# Designing a minibinder for a cupin domain

The target is a cupin type-2 domain-containing protein from Actinomycetota.

Target sequence: MTDSGPWTVRNLREIDDAAAGHGFGEIQEARFASKELEATRTGLSLQRIKPDRSSAFAHRHREAEEIYVVLSGSGHAHLDGETIELRPLDALRVAPAVVRSFAAGPDGLELLALGAAHPGDAELIPPAG

Starting binder sequence: LKNLKFLEKVKIGDQIVKIYRDPERGTYVVIIYDEKTGKRTRVEMDMEQFAQFRLLLEEILNR

This is the structural model for those sequences.
Amino acid sequence: MTDSGPWTVRNLREIDDAAAGHGFGEIQEARFASKELEATRTGLSLQRIKPDRSSAFAHRHREAEEIYVVLSGSGHAHLDGETIELRPLDALRVAPAVVRSFAAGPDGLELLALGAAHPGDAELIPPAG
Amino acid sequence: LKNLKFLEKVKIGDQIVKIYRDPERGTYVVIIYDEKTGKRTRVEMDMEQFAQFRLLLEEILNR
């Protein structure tokens, strides 16, 4: 049986947490499913922002539309200067050029992030400074 | 950059990202150069900030 067959099944919670691997487990969990699934056209990750944490950096894309699905917890998204409250099973579509970042509420924020694969498509948006 | 230890260089679209460790201050320095505009941005981060940034990079690079 080869690793590159026409399908792959992985349980997302069984994928190694990259945040723990880097010593960042107190801040975030990040499981990058695309590699584990051997996906070439679709990006998928499972992320959990720990309670009351947020990212200073934002990003956007040139081509890729992204969908985020809240699995648990609460928080908000910052989308081009607007703040959108998030709760479980909210699905959020973000057009490529929208600058986005996320913040977790007191219970953390667990998200699936999905989008078409477009290598080199992202632009980092640093904090004002 | 005299006292900074180079860690990593990655390319994100038109951005060249260079990551350094400042051993004297115990911080990370990220320099982002935009090849399209010529703009250079320097951001100094503590360990927590860098952790979040590093995971964002990994997410983007795995997309």
């Amino acid at each position: 049986m080869t690793d590159s067959g026409p399908w792959t099944v992985r349980n997302l919670r069984e994928i190694d947490d990259a945040a723990a691997g880097h010593g960042f487990g107190e801040i975030q969990e990040a499981r990058f499913a695309s590699k584990e699934l051997e996906a070439t056209r679709t990006g998928l990750s499972l992320q959990r922002i720990k309670p009351d944490r947020s990212s200073a950096f934002a990003h956007r894309h040139r081509e890729a539309e992204e969908i985020y699905v809240v699995l648990s917890g609460s928080g908000h998204a910052h989308l081009d200067g607007e703040t959108i409250e998030l709760r479980p099973l909210d699905a959020l579509r973000v057009a490529p050029a929208v600058v986005r970042s996320f913040a977790a509420g007191p219970d953390g924020l667990e998200l699936l992030a999905l989008g078409a694969a477009h290598p080199g498509d992202a632009e980092l948006i640093p904090p004002a400074g | 950059l005299k006292n900074l230890k180079f860690l990593e260089k990655v390319k994100i679209g038109d951005q060249i990202v260079k990551i350094y460790r400042d051993p004297e201050r115990g911080t990370y320095v990220v320099i982002i150069y935009d090849e399209k505009t010529g703009k250079r941005t320097r951001v100094e981060m503590d360990m927590e900030q860098f952790a979040q940034f590093r995971l964002l990079l990994e997410e983007i690079l795995n997309r």

All structures and outcomes here are model predictions, untested by experiment.

## 1. Met47 to Tyr

Does changing binder Met47 to Tyr improve predicted binding?

Result: Yes, a large improvement, and this variant becomes the running best. Met47, in the binder's helix, has no steady contact with the target. Tyr packs against target Phe24 and hydrogen-bonds to the backbone of neighboring Gly23. Its ring and hydroxyl seem well matched to a loop offering both an aromatic surface and a polar backbone.

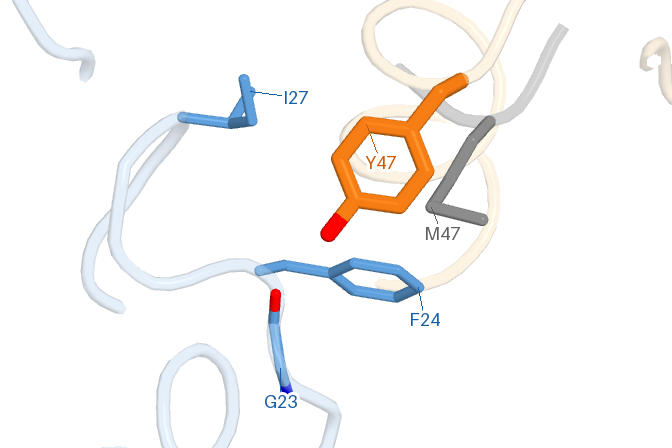
Binder Met47 (gray) to Tyr (orange), with target Gly23, Phe24 and Ile27 (blue). Here and below, any dashes link polar atoms that lie close in one sampled model; the description keeps to bonds found in a majority of the models.

## 2. Tyr47 to Ile

Is binder Tyr47 to Ile a gain, a loss or neutral for predicted binding?

Result: A loss, so Tyr stays. Ile still touches target Phe24 but cannot hydrogen-bond to Gly23. Together with the poorer showing of Met, this suggests that hydrophobicity alone is not enough here.

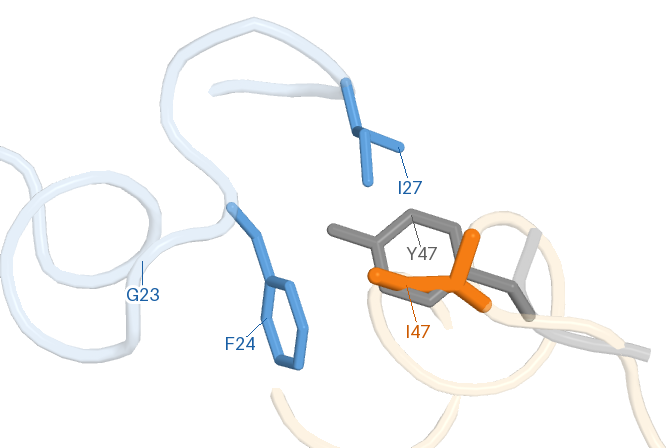
Binder Tyr47 to Ile, with target Gly23, Phe24 and Ile27.

## 3. Gln52 to Arg

Is the binder predicted to bind less well than the running best with Gln52 changed to Arg?

Result: Yes, less well, and Gln is retained. In the helix, Gln52 rests on target Ile27 and hydrogen-bonds to the Ser54 backbone. Arg keeps both interactions, reaches target Ile49 and Ser55, and hydrogen-bonds to Gln28. The added contacts do not explain the setback, but a long, charged side chain may be costly to fit here.

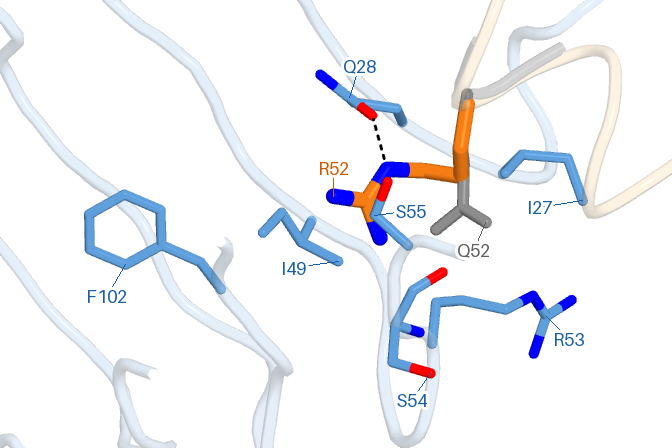
Binder Gln52 to Arg, with target Ile27, Gln28, Ile49, Ser54 and Ser55.

## 4. Phe50 to Met

Does changing binder Phe50 to Met give tighter predicted binding than the running best?

Result: No, much weaker, so Phe stays. Phe50 lies in the helix against target Phe24, whereas the Met variant cannot be placed reliably on the target. The rigid ring may supply packing that flexible Met cannot, though without a dependable structure the cause is uncertain.

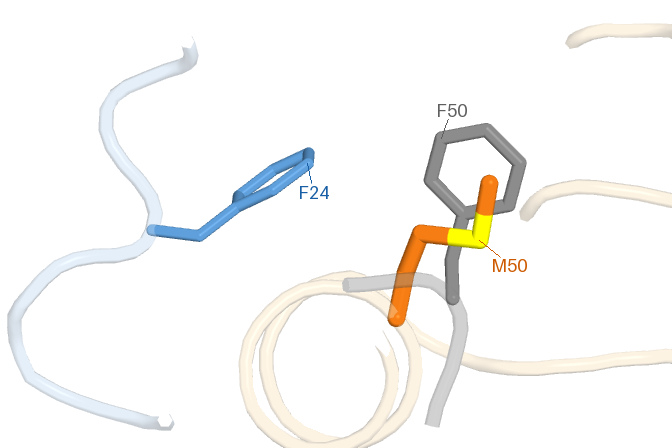
Binder Phe50 to Met beside target Phe24, with the variant superimposed on the earlier design's pose.

## 5. Leu55 to Met

Briefly, what does binder Leu55 to Met do to predicted binding?

Result: Essentially nothing, and Leu is kept. From the helix, Leu55 touches target Ala19, Phe24 and Gln28. Met extends this to Ala18, His22 and Phe32, while binder Asp14 loses its salt bridge to target Arg62. The patch appears to accept either hydrophobic side chain, with no net reward for the wider reach.

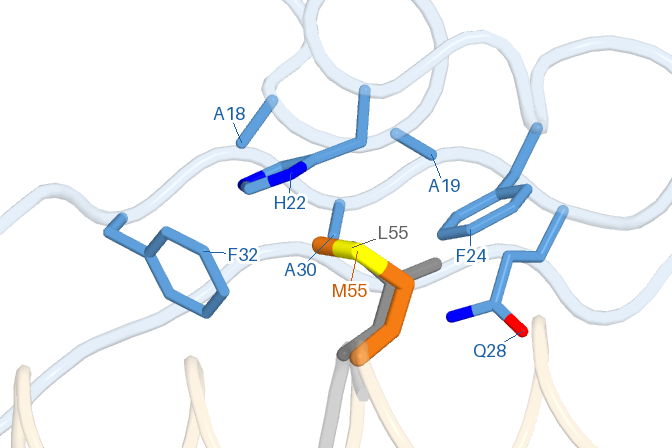
Binder Leu55 to Met, with target Ala18, Ala19, His22, Phe24, Gln28 and Phe32.

## 6. Gly13 to Tyr

Does changing binder Gly13 to Tyr improve predicted binding?

Result: No, it is a large regression, and Gly remains. This loop residue only grazes target Gly120 and Ala122. Tyr packs against and hydrogen-bonds to target Arg62, which looks favorable and leaves the outcome unexplained. One possibility is that the binder's loop needs backbone angles that glycine adopts most easily.

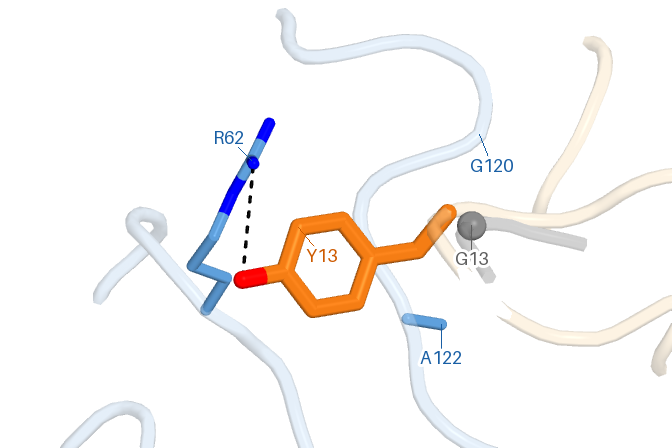
Binder Gly13 to Tyr, with target Arg62, Gly120 and Ala122.

## 7. Asp14 to Gly and Glu58 to Lys

Are binder Asp14 to Gly and Glu58 to Lys together a gain, a loss or neutral for predicted binding?

Result: A large loss, and neither change is kept. In the loop, Gly14 gives up the salt bridge to target Arg62. In the helix, Lys58 still touches target Phe32 but lacks the hydrogen bond Glu makes to His22. Either missing interaction could matter, as could a looser loop or the reversed charge; the pair cannot separate them.

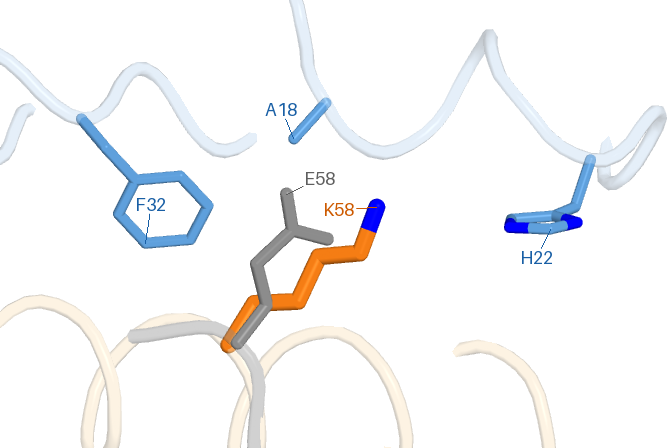
Binder Glu58 to Lys, with target Ala18, His22 and Phe32.

## 8. Gln52 to Trp

Is the binder predicted to bind less well than the running best with Gln52 changed to Trp?

Result: Yes, far less well, so the change is dropped. Trp lies against target Ile49, Arg53, Ser54 and Ser55, abandoning Gln's contact with Ile27 and its hydrogen bond to the Ser54 backbone. Like Arg, it is larger than Gln, which suggests that this site has limited room.

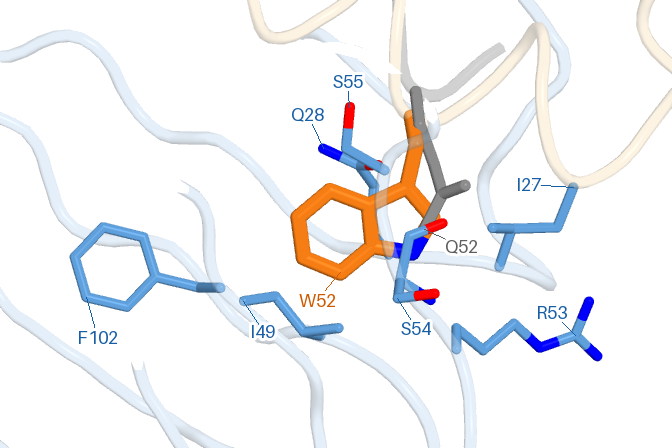
Binder Gln52 to Trp, with target Ile27, Ile49, Arg53, Ser54 and Ser55.

## 9. Asp14 to Tyr and Ile60 to Leu

Do binder Asp14 to Tyr and Ile60 to Leu together give tighter predicted binding than the running best?

Result: Yes, tighter, and both enter the new running best. Tyr14 trades the salt bridge for packing against target Arg62, whose flat, charged group can pair well with aromatic rings. Leu60, late in the helix, touches target His59 and Ala122 just as Ile does, perhaps with a better fit. Neither change can be credited alone, but the salt bridge is evidently dispensable in this combination.

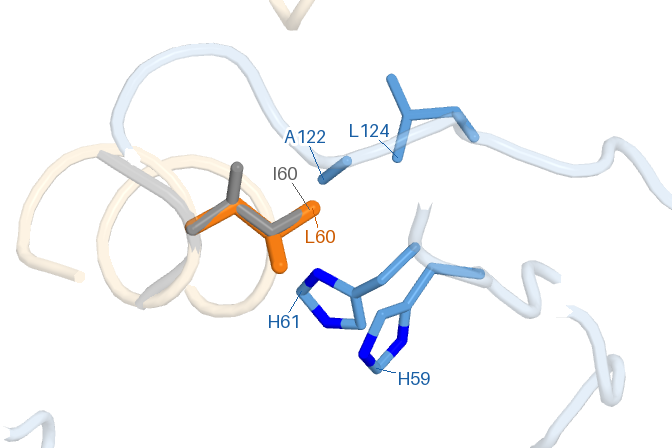
Binder Ile60 to Leu, with target His59, His61, Ala122 and Leu124.

## 10. Leu55 to Ile

Briefly, how does binder Leu55 to Ile affect predicted binding?

Result: It makes no appreciable difference, so Leu stays. Ile meets the same target residues: Ala19, Phe24 and Gln28. With Met also tolerated, this position seems indifferent to the exact shape of a medium-sized hydrophobic side chain.

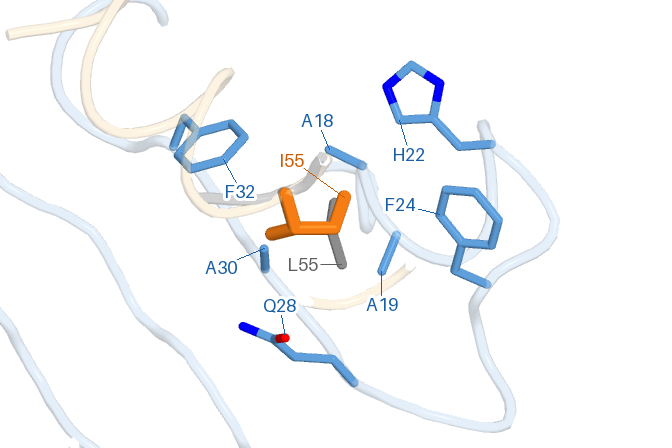
Binder Leu55 to Ile, with target Ala19, Phe24 and Gln28.

## 11. Phe53 to Lys

Does changing binder Phe53 to Lys improve predicted binding?

Result: No, it is a severe regression, and Phe is retained. Phe53 projects from the helix onto target Phe57 and Leu124. With Lys, no trustworthy bound arrangement emerges. A plausible reason is that this hydrophobic surface loses an aromatic partner and is offered a charge that prefers water.

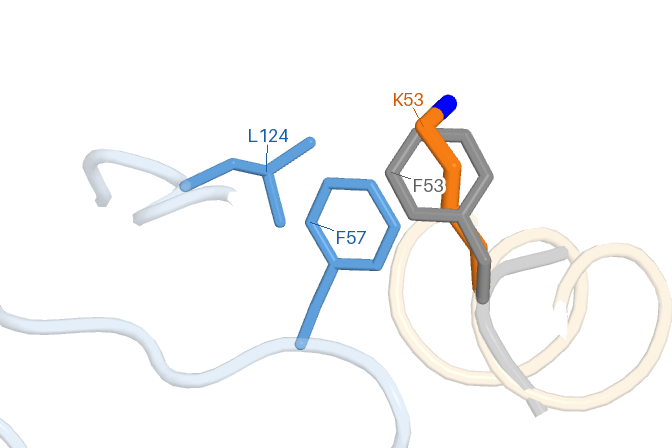
Binder Phe53 to Lys, with target Phe57 and Leu124.

## 12. Leu60 to Val

Is binder Leu60 to Val a gain, a loss or neutral for predicted binding?

Result: A large loss, so Leu remains. Val still touches target His59 and Ala122, but binder Leu57 loses contact with target Leu124. Val is shorter than Leu or Ile and less favorable in a helix than Leu, so it may fill the space poorly and loosen the surrounding packing.

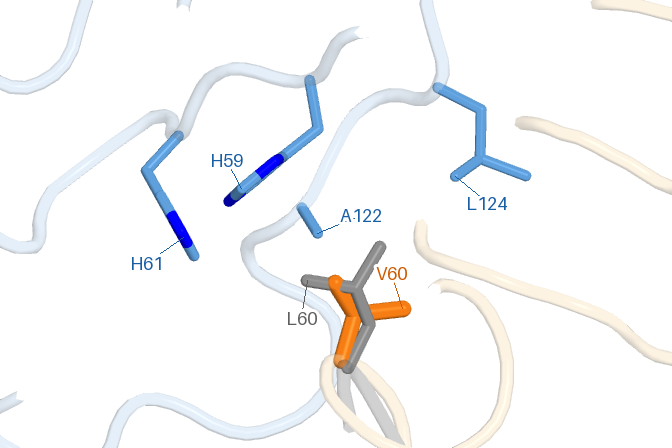
Binder Leu60 to Val, with target His59, His61, Ala122 and Leu124.

## 13. Gln52 to Ile

Is the binder predicted to bind less well than the running best with Gln52 changed to Ile?

Result: No, it is predicted to bind better and becomes the running best. Ile gives up Gln's hydrogen bond to the target Ser54 backbone, but keeps the Ile27 contact and packs against Ser54 and Ser55. Taken with the Arg and Trp variants, this suggests that a compact, nonpolar fit matters more here than hydrogen bonding or reach.

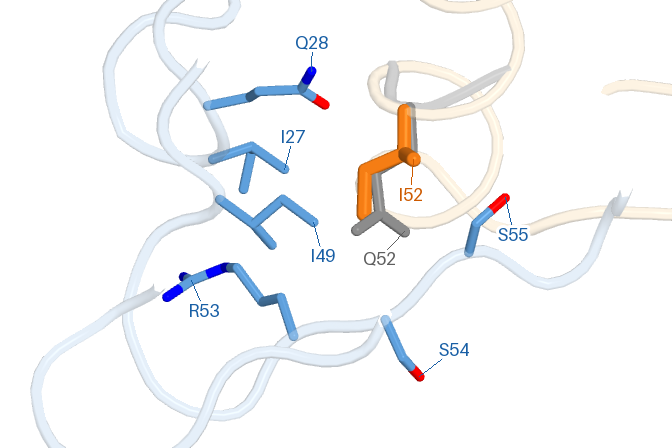
Binder Gln52 to Ile, with target Ile27, Ser54 and Ser55.

## 14. Phe53 to Asp and Glu59 to Ser

Do binder Phe53 to Asp and Glu59 to Ser together give tighter predicted binding than the running best?

Result: No, weaker, and both helix changes are discarded. Asp53 still touches target Phe57 and hydrogen-bonds to the backbone of Ala56 and Phe57, but no longer reaches Leu124. Ser59 stays against target Phe32 while losing Glu's hydrogen bond to Gln47. The new bonds apparently fail to offset these losses, though the cost cannot be assigned to either change alone.

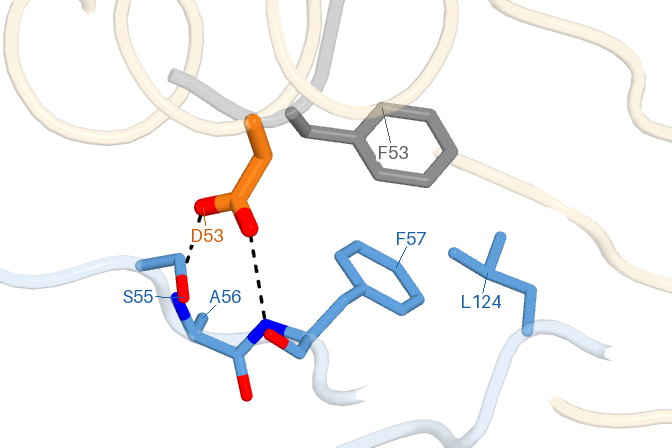
Binder Phe53 to Asp, with target Ser55, Ala56, Phe57 and Leu124.

## 15. Glu48 to Asp

Briefly, what does binder Glu48 to Asp do to predicted binding?

Result: It leaves it about the same, and Glu is kept. From early in the helix, either acid touches target Ile27 and forms a salt bridge with Arg53. The long, flexible arginine can probably accommodate the shorter partner.

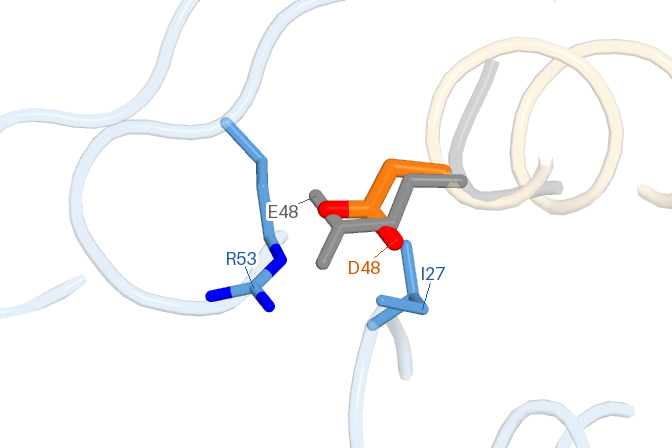
Binder Glu48 to Asp, with target Ile27 and Arg53.

## 16. Glu58 to Gln

Does changing binder Glu58 to Gln improve predicted binding?

Result: No, it is neither better nor worse, so Glu stays. Gln preserves the hydrogen bond to target His22 and the packing against Phe32. The negative charge therefore seems unnecessary when a similarly shaped side chain can make the same bond.

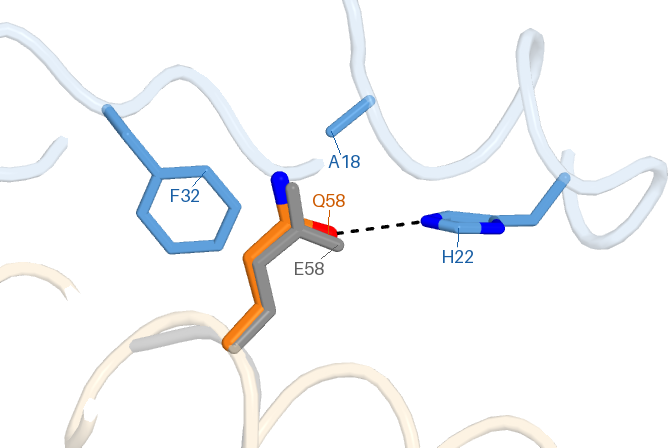
Binder Glu58 to Gln, with target Ala18, His22 and Phe32.

## 17. Arg54 to Ser

Is binder Arg54 to Ser a gain, a loss or neutral for predicted binding?

Result: Neutral, and Arg is retained. Arg54 leans from the helix onto target Phe24, which Ser only brushes, while binder Tyr47 picks up a contact with target Ile27. Arg's contribution may be small because several other binder residues already cover Phe24.

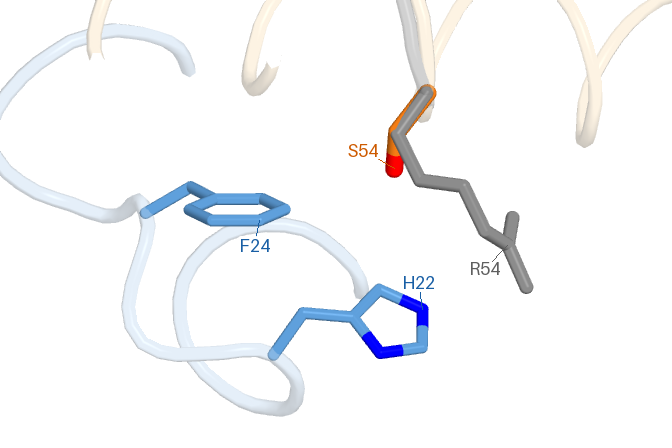
Binder Arg54 to Ser, with target His22 and Phe24.

## The final design

The best design overall is variant 13, carrying Asp14 to Tyr, Met47 to Tyr, Gln52 to Ile and Ile60 to Leu. It is predicted to bind far better than the starting design, and its interface is modelled with confidence.

Final binder sequence: LKNLKFLEKVKIGYQIVKIYRDPERGTYVVIIYDEKTGKRTRVEMDYEQFAIFRLLLEELLNR

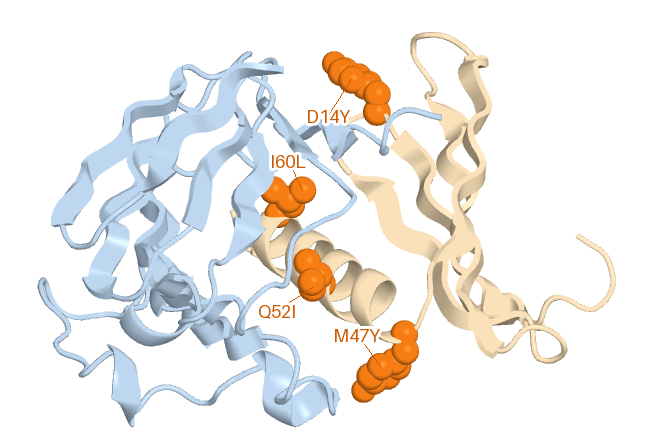
The final complex, with the target pale blue, the binder pale orange and the side chains that differ from the start as orange spheres.

## What this target wants

The predictions favor a helix that packs against the target's nonpolar patches. Around target Phe24 and Ile27, they favor binder Tyr47, which also hydrogen-bonds to the Gly23 backbone, aromatic Phe50 and compact Ile52. Against target Phe57 and Leu124, they favor binder Phe53, with Leu60 nearby on target His59 and Ala122. The binder's strands extend this contact through Ile12, Gln15, Ile32, Thr41, Val43 and Met45, none of which is varied here.

Other binder positions look more forgiving: 55 accepts Leu, Met or Ile, 48 either acid opposite target Arg53, 58 Glu or Gln opposite target His22, and 54 Arg or Ser. Binder Tyr14 is supported only in combination with Leu60.

The predictions argue against Tyr in place of binder Gly13, Met or Ile at 47, Met at 50, bulky residues at 52, Lys at 53 and Val at 60. They also disfavor Gly14 paired with Lys58, and Asp53 paired with Ser59. Throughout, they favor a side chain that fits its site over one that simply touches more of the target.